Designing a minibinder against a Gammaproteobacteria antitoxin domain

A methionine on a loop between two helices sits in the middle of this site, with a histidine and a tyrosine on another loop nearby. The target is an antitoxin Xre/MbcA/ParS-like toxin-binding domain-containing protein from Gammaproteobacteria, and the binder is a 70-residue helical minibinder. All structures and binding changes here come from a model's predictions, and none is measured.

Target sequence: MATLKIGSPPAHGYELPSSWAEAFCTTVDHIARFVDLPSQSLKRKDRIMNVKVQTRLIEVHALLRRVRPWFNSDQAAWAWYIGEPLVAFGRLTPAEIIKIHHEKGIEALNDWITERELGGFQ

Starting binder: SSAADELMARLMRGNAEPLARAVARGETADEFFRRKFGEYVSDDDPDEENRAFFRRFRENLRRREREIRA

Modelled complex:
Amino acid sequence: MATLKIGSPPAHGYELPSSWAEAFCTTVDHIARFVDLPSQSLKRKDRIMNVKVQTRLIEVHALLRRVRPWFNSDQAAWAWYIGEPLVAFGRLTPAEIIKIHHEKGIEALNDWITERELGGFQ
Amino acid sequence: SSAADELMARLMRGNAEPLARAVARGETADEFFRRKFGEYVSDDDPDEENRAFFRRFRENLRRREREIRA
Repeated sequence: MATLKIGSPPAHGYELPSSWAEAFCTTVDHIARFVDLPSQSLKRKDRIMNVKVQTRLIEVHALLRRVRPWFNSDQAAWAWYIGEPLVAFGRLTPAEIIKIHHEKGIEALNDWITERELGGFQ
Repeated sequence: SSAADELMARLMRGNAEPLARAVARGETADEFFRRKFGEYVSDDDPDEENRAFFRRFRENLRRREREIRA
């Protein structure tokens, strides 16, 4: 029932795909595409508590939380995640980096964010 | 994995107060788990990692219940 707010802990400690779709004014199919999970994994109740599903959603949420202060809204942070080409990564978007490089992509993005937070290189 | 450990920590934190209220009403940890997670978690899930994770979560809830009753 509750809509996702970036940086706020979800009720009972797990992520709900429908709360993400509501928060970002989109569909669960769209969310699945950009977190690189099968759509059925986010649409079936007996799949959304899958450990791999929850950990991927937690990882993406943590990334969004880190960049949230750069934007005026949760929707703007999501738009960056799905669509902003990052020069440091050959113009791949954050979502594409995770799709291609998985855990290494998440690690690289987090390092890149750390450098920007410390006033480091572009 | 550290991501699975993070999920466990989040589940335990997010369910601490709800579990305490359920125990105060006479619910067991197993009844609480079935009521709150039964439609999301299946005993016949073919993925051993999921089964093991939720066995551990259920055991953690039972331990918390014992602590509440002590």

That methionine is the target's M49, and at the start it is surrounded by the binder's L11, F37, Y40 and F54. The binder's first helix also runs past the target's H12, G13 and Y14 and along the helix bearing V51, Q54, T55 and I58. Mutations are always in the binder, and each variant is compared with the parent, meaning the best design so far. Both chains have an N50, so watch whose is meant.

With R10K and F54L, predicted binding is essentially unchanged. The lysine stays against the target's I58 but gives up G13, and the smaller leucine hardly reaches M49. The binder's Y40 gains contacts with the target's Y14, L16 and M49 backbone, which may compensate. The starting design remains the parent.

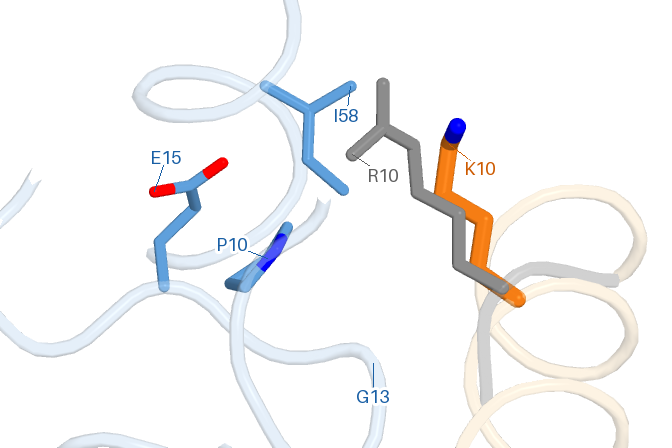
R10K near the target's P10, G13, E15 and I58, with the old side chain in gray, the new one in orange and target residues in blue. Only one of the repeated predictions is pictured each time, with dashes for its possible hydrogen bonds; the text counts only contacts that most of the models share.

The combination L7M, R10A, L11N and N50K is predicted to be very harmful. The model finds no reliable way to dock it, so there are no new contacts to read. All four original residues touch the target, and making the greasy L11 polar beside the target's Y14 and M49 is just one plausible cause.

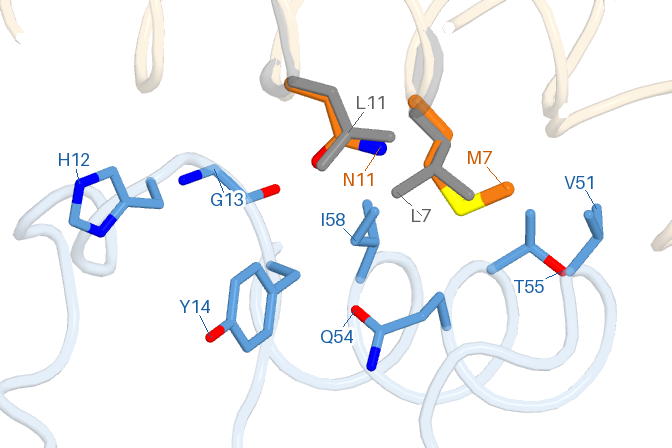
L7M and L11N overlaid on the parent's pose, near the target's G13, Y14, V51 and Q54.

F54Y on its own is predicted to boost binding. The ring still lies against the target's M49, and the added hydroxyl hydrogen bonds to that residue's backbone. Satisfying a loop's backbone while keeping the hydrophobic contact probably explains the gain, which comes despite some lost packing around the target's H12. This becomes the parent.

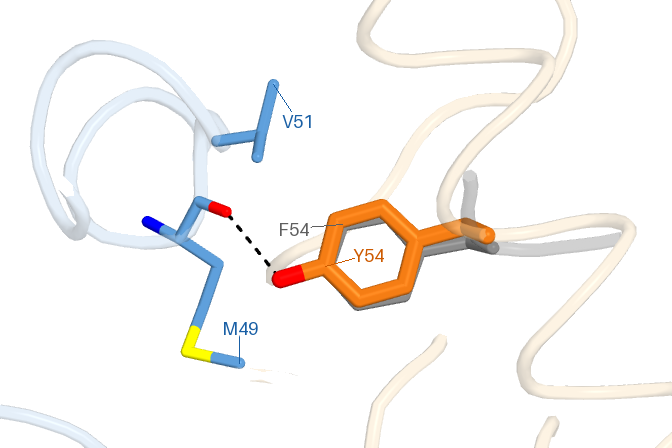
F54Y beside the target's M49 and V51.

Adding K36V and E48P improves predicted binding again. In the parent, K36 has no lasting contact, whereas valine settles against the target's H12, and the binder's N15 and P18 close in on that histidine too. Position 48 stays off the target. A snugger seat for H12 is a reasonable explanation, though the proline could contribute indirectly. Both mutations are carried forward.

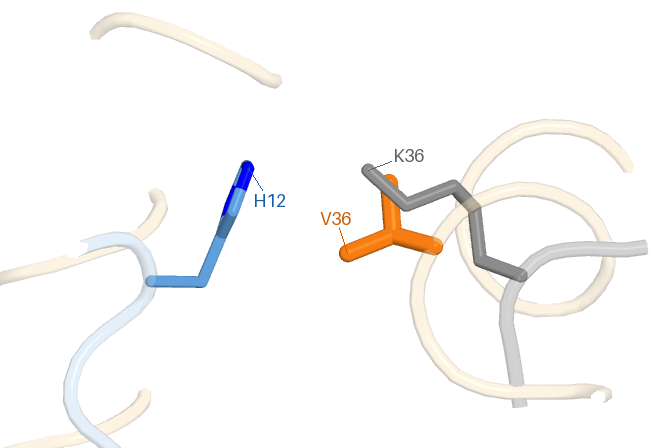
K36V next to the target's H12.

L7K with E49R is predicted to diminish binding sharply, and no dependable pose emerges. The parent's L7 nestles among the target's V51, Q54, T55 and I58, a largely nonpolar spot that should suit a charge poorly. The arginine could also repel the target's K52, so the blame can't be assigned to either alone.

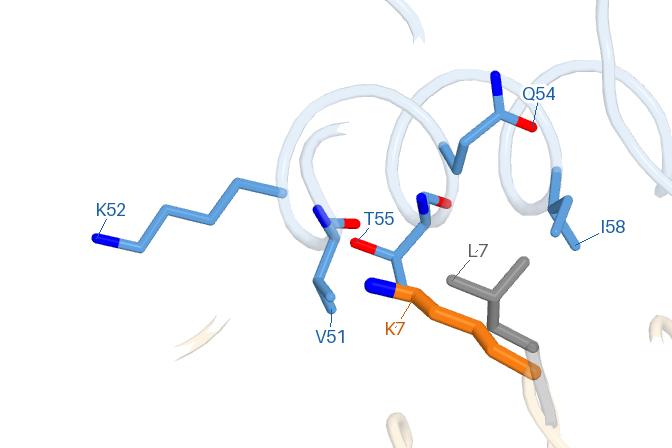
L7K overlaid on the parent's pose, among the target's V51, Q54, T55 and I58.

R63E is predicted to be harmless. Neither side chain holds a contact with the target, so the charge reversal has little to disturb. The parent stays as it is.

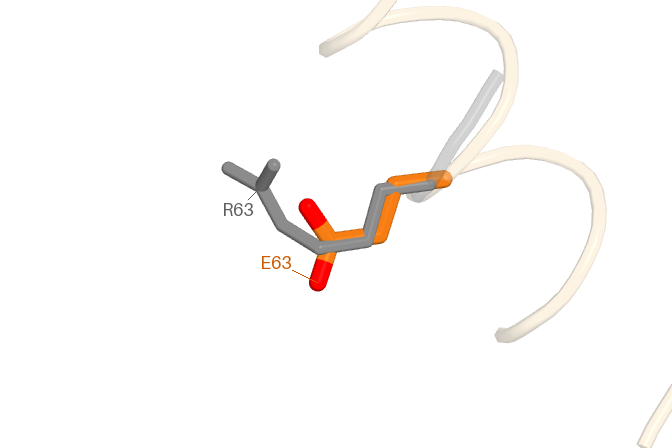
R63E, with no target residue close enough to show.

Predicted binding is reduced by A3V with E39L. Valine touches the target's T55 just as alanine does, but leucine cannot replace the salt bridge from E39 to the target's K45. That ion pair is the likelier loss, although a hydrogen bond between the two chains' N50 residues also disappears.

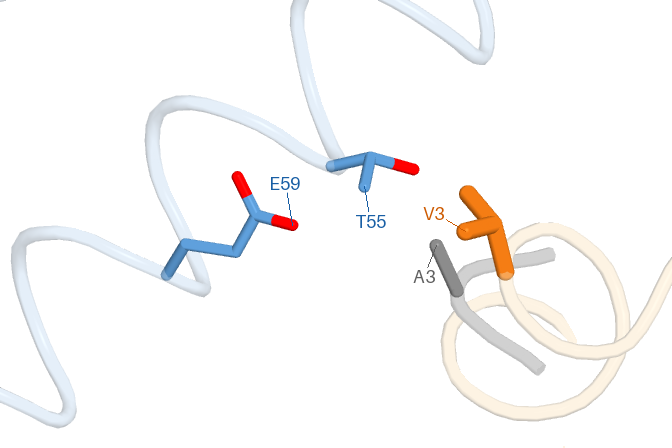
A3V near the target's T55 and E59.

A3G plus Y40F leaves predicted binding about the same, and neither is kept. Glycine mostly lets go of the target's T55. Phenylalanine still covers K45 and M49 on the target and trades Y14 for I48, suggesting that the ring matters more here than the hydroxyl.

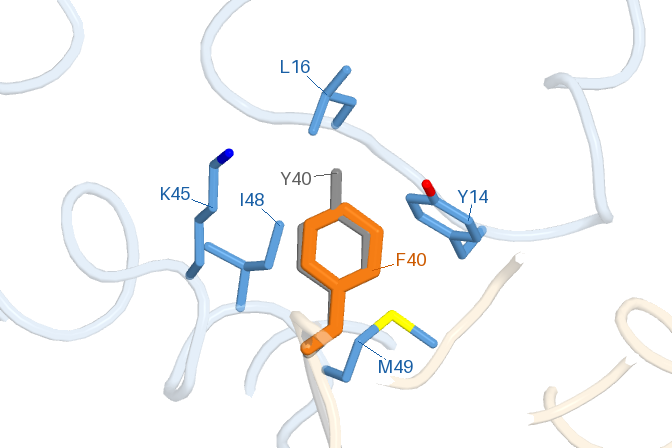
Y40F among the target's Y14, L16, K45, I48 and M49.

Together, N15E, F37Q, D45N and Y54F are predicted to be very harmful. The binder shifts, and glutamine only grazes the target's Y14 and M49, where the F37 ring used to rest. Positions 15 and 54 lose their hydrogen bonds to the backbone of the target's H12 and M49, respectively, while position 45 is marginal either way. Several losses probably add up.

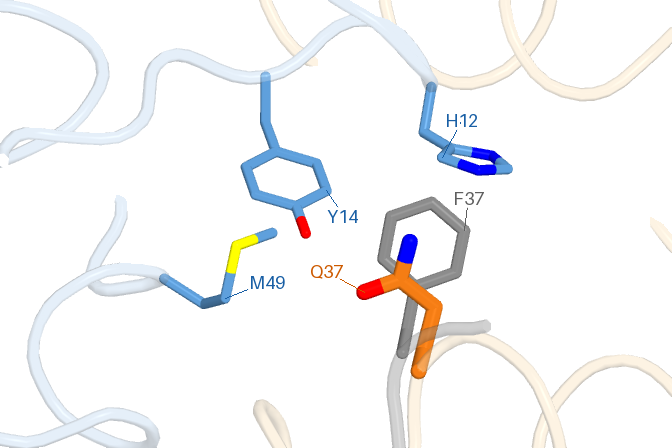
F37Q near the target's H12, Y14 and M49.

The set A4M, P18S, V36L and E39D is predicted to diminish binding. Methionine reaches the target's V51 and leucine keeps touching H12, but serine largely loses that histidine. Aspartate keeps the charge of E39 yet forms no salt bridge with the target's K45, presumably because it is too short. The bond between the N50 residues goes too.

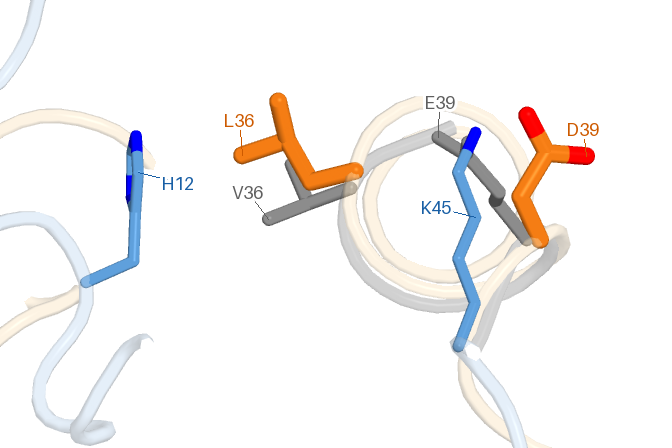
E39D and V36L with the target's K45 and H12.

With A3F, Y40W, D45K and N50S, predicted binding is reduced. There are new contacts: phenylalanine reaches the target's E59, tryptophan swaps Y14 for L16, and lysine bonds to the D46 backbone. Serine holds on to the target's V51 backbone but loses the target's N50, which may outweigh those additions.

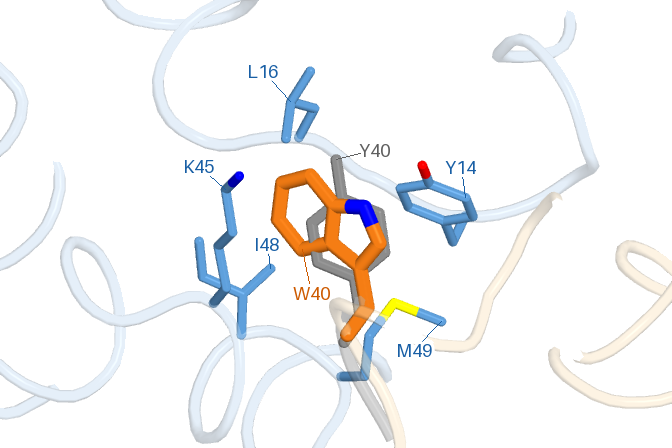
Y40W among the target's Y14, L16, K45 and M49.

L7I, R10Y, G14L and E49K are predicted to be severely harmful as a group, and the model cannot place the binder with confidence. Tyrosine cannot make the salt bridge that the parent's R10 forms with the target's E15, and leucine adds bulk where G14 skims the target's H12 and G13. Without a pose, these are only suspects.

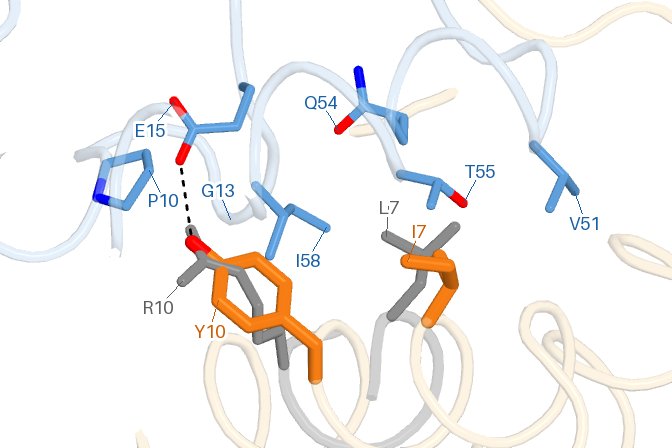
L7I and R10Y overlaid on the parent's pose, near the target's E15, V51, Q54 and I58.

E6A with E59R is predicted to be harmless. The binder's E6 only brushes the target's I58, and position 59 points to no partner before or after. The binder's R10 gains contacts with the target's P10 and G13 while A3 leaves T55, to no net effect, so the parent stands.

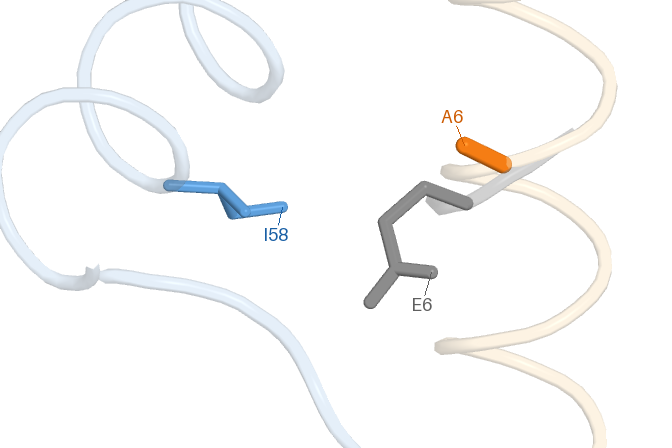
E6A near the target's I58.

Predicted binding is greatly reduced by A4L, R10D, L11K and Y40F. Leucine picks up the target's V51, but the pose moves. Aspartate forfeits the salt bridge to the target's E15, lysine sits only loosely by the target's loops, and phenylalanine retains just K45. Since Y40F was tolerated earlier, the new charges at 10 and 11 are the more likely culprits.

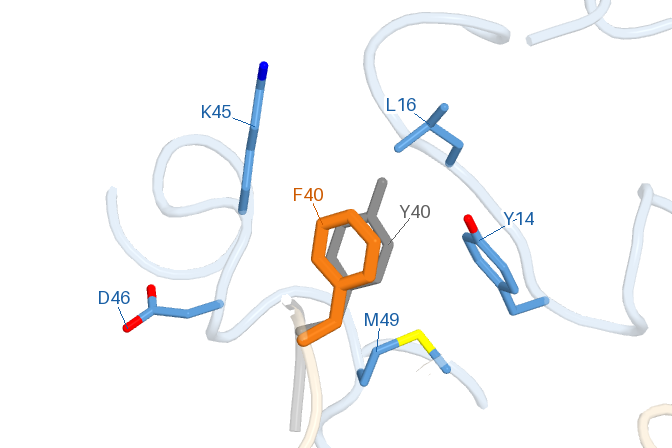
Y40F near the target's Y14, L16, K45, D46 and M49.

The single mutation N50V is predicted to be harmful. Valine still touches the target's N50, but it cannot hydrogen bond to that residue or to the V51 backbone as the asparagine does. Filling the space evidently isn't enough, and the position seems to need a polar group.

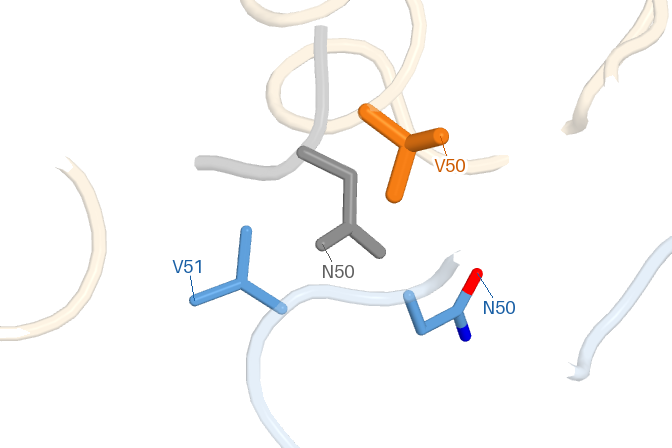
N50V beside the target's N50 and V51.

N15Y alone is predicted to diminish binding greatly. The asparagine hydrogen bonds to both the side chain and the backbone of the target's H12, whereas tyrosine makes only glancing contact. The binder's P18 and V36 lose the histidine as well, so the large ring appears to disrupt the whole cradle around it.

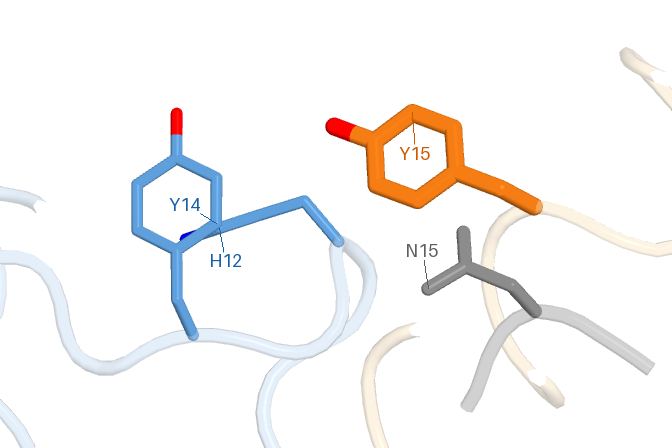
N15Y near the target's H12 and Y14.

When N15Y comes with A3S, F32S and Y54V, predicted binding is reduced, though less steeply. This time the tyrosine lies against the target's H12, still without hydrogen bonds. Valine loses the target's M49, and the serines contribute little. F32S might make room for the ring, but the contacts don't establish why the penalty is smaller.

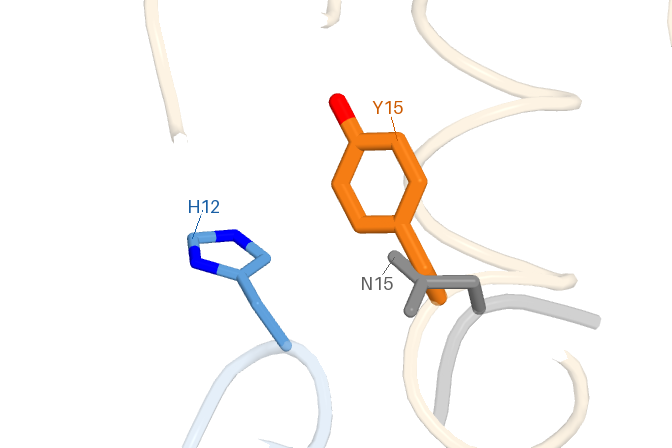
N15Y with the target's H12.

R34D, F37Y, D43E and R63E together are predicted to be helpful. Only position 37 engages the target: tyrosine keeps the ring against Y14 and M49 and adds a hydrogen bond to the H12 backbone. The binder's R10 also gains a hold on the target's P10 and G13. F37Y is the natural explanation, but it is never tested alone, and the more negative surface may matter too. All four go into the new parent.

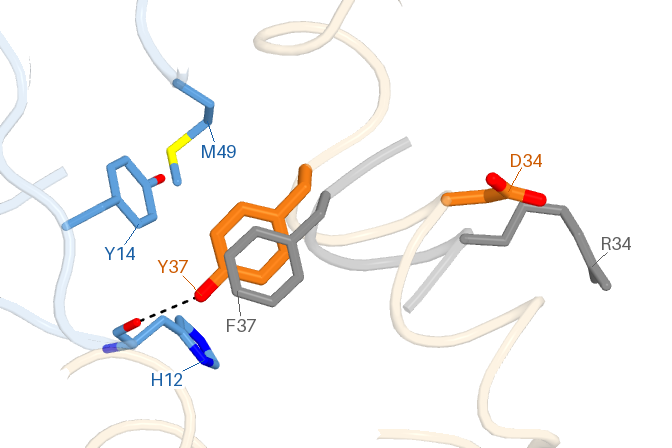
F37Y and R34D, with the target's H12, Y14 and M49.

E6A with Y54W is predicted to diminish binding. Tryptophan keeps the packing and backbone bond with the target's M49, but drops the tyrosine's hydrogen bonds to the target's N50. The binder's L11 and Y37 also come off M49. Position 6 is out of contact and E6A was tolerated before, so the bulkier ring is the probable cause.

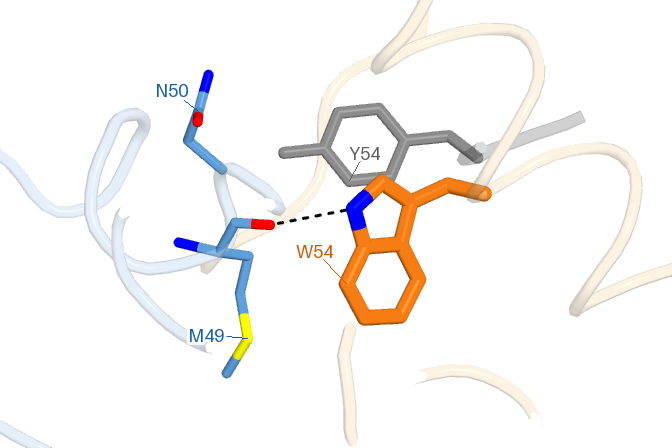
Y54W beside the target's M49 and N50.

The best design overall carries R34D, K36V, F37Y, D43E, E48P, F54Y and R63E. Its predicted binding is greatly improved over the start, and the model is confident in its interface.

Final binder: SSAADELMARLMRGNAEPLARAVARGETADEFFDRVYGEYVSEDDPDPENRAFYRRFRENLREREREIRA

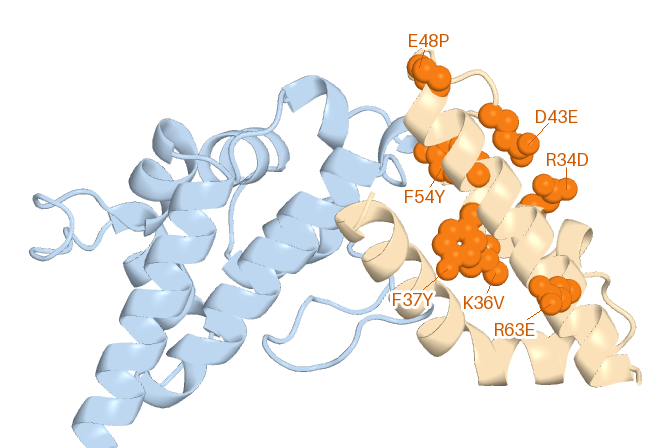
The final complex, with the target in pale blue, the binder in pale orange and the side chains that differ from the start as orange spheres.

For this target, the predictions favor a binder that surrounds M49 with nonpolar surface and hydrogen bonds to the exposed loop backbone nearby. Tyrosine at binder positions 54 and 37 does both jobs, with the cleaner evidence at 54. Position 40 suits an aromatic ring, and leucines at 7 and 11 cover the target's V51 and its G13, Y14 and M49, respectively. Around the target's H12, the favored arrangement is asparagine at binder position 15, flanked by P18 and V36. The binder's N50 supplies hydrogen bonding at the start of the target's V51 helix. At the edges, a full-length glutamate at 39 pairs with the target's K45 and arginine at 10 with E15, though lysine at 10 is tolerated in the starting design.

The predictions argue against a bulky ring at binder position 15 and a nonpolar residue at 50. With less certainty, because the mutations come in groups, they also disfavor polar or charged replacements for L7 and L11, losing the ring at 37, shortening or neutralizing E39, and tryptophan at 54. Binder positions 6, 59 and 63 lie at or beyond the edge of the interface and look comparatively free to vary.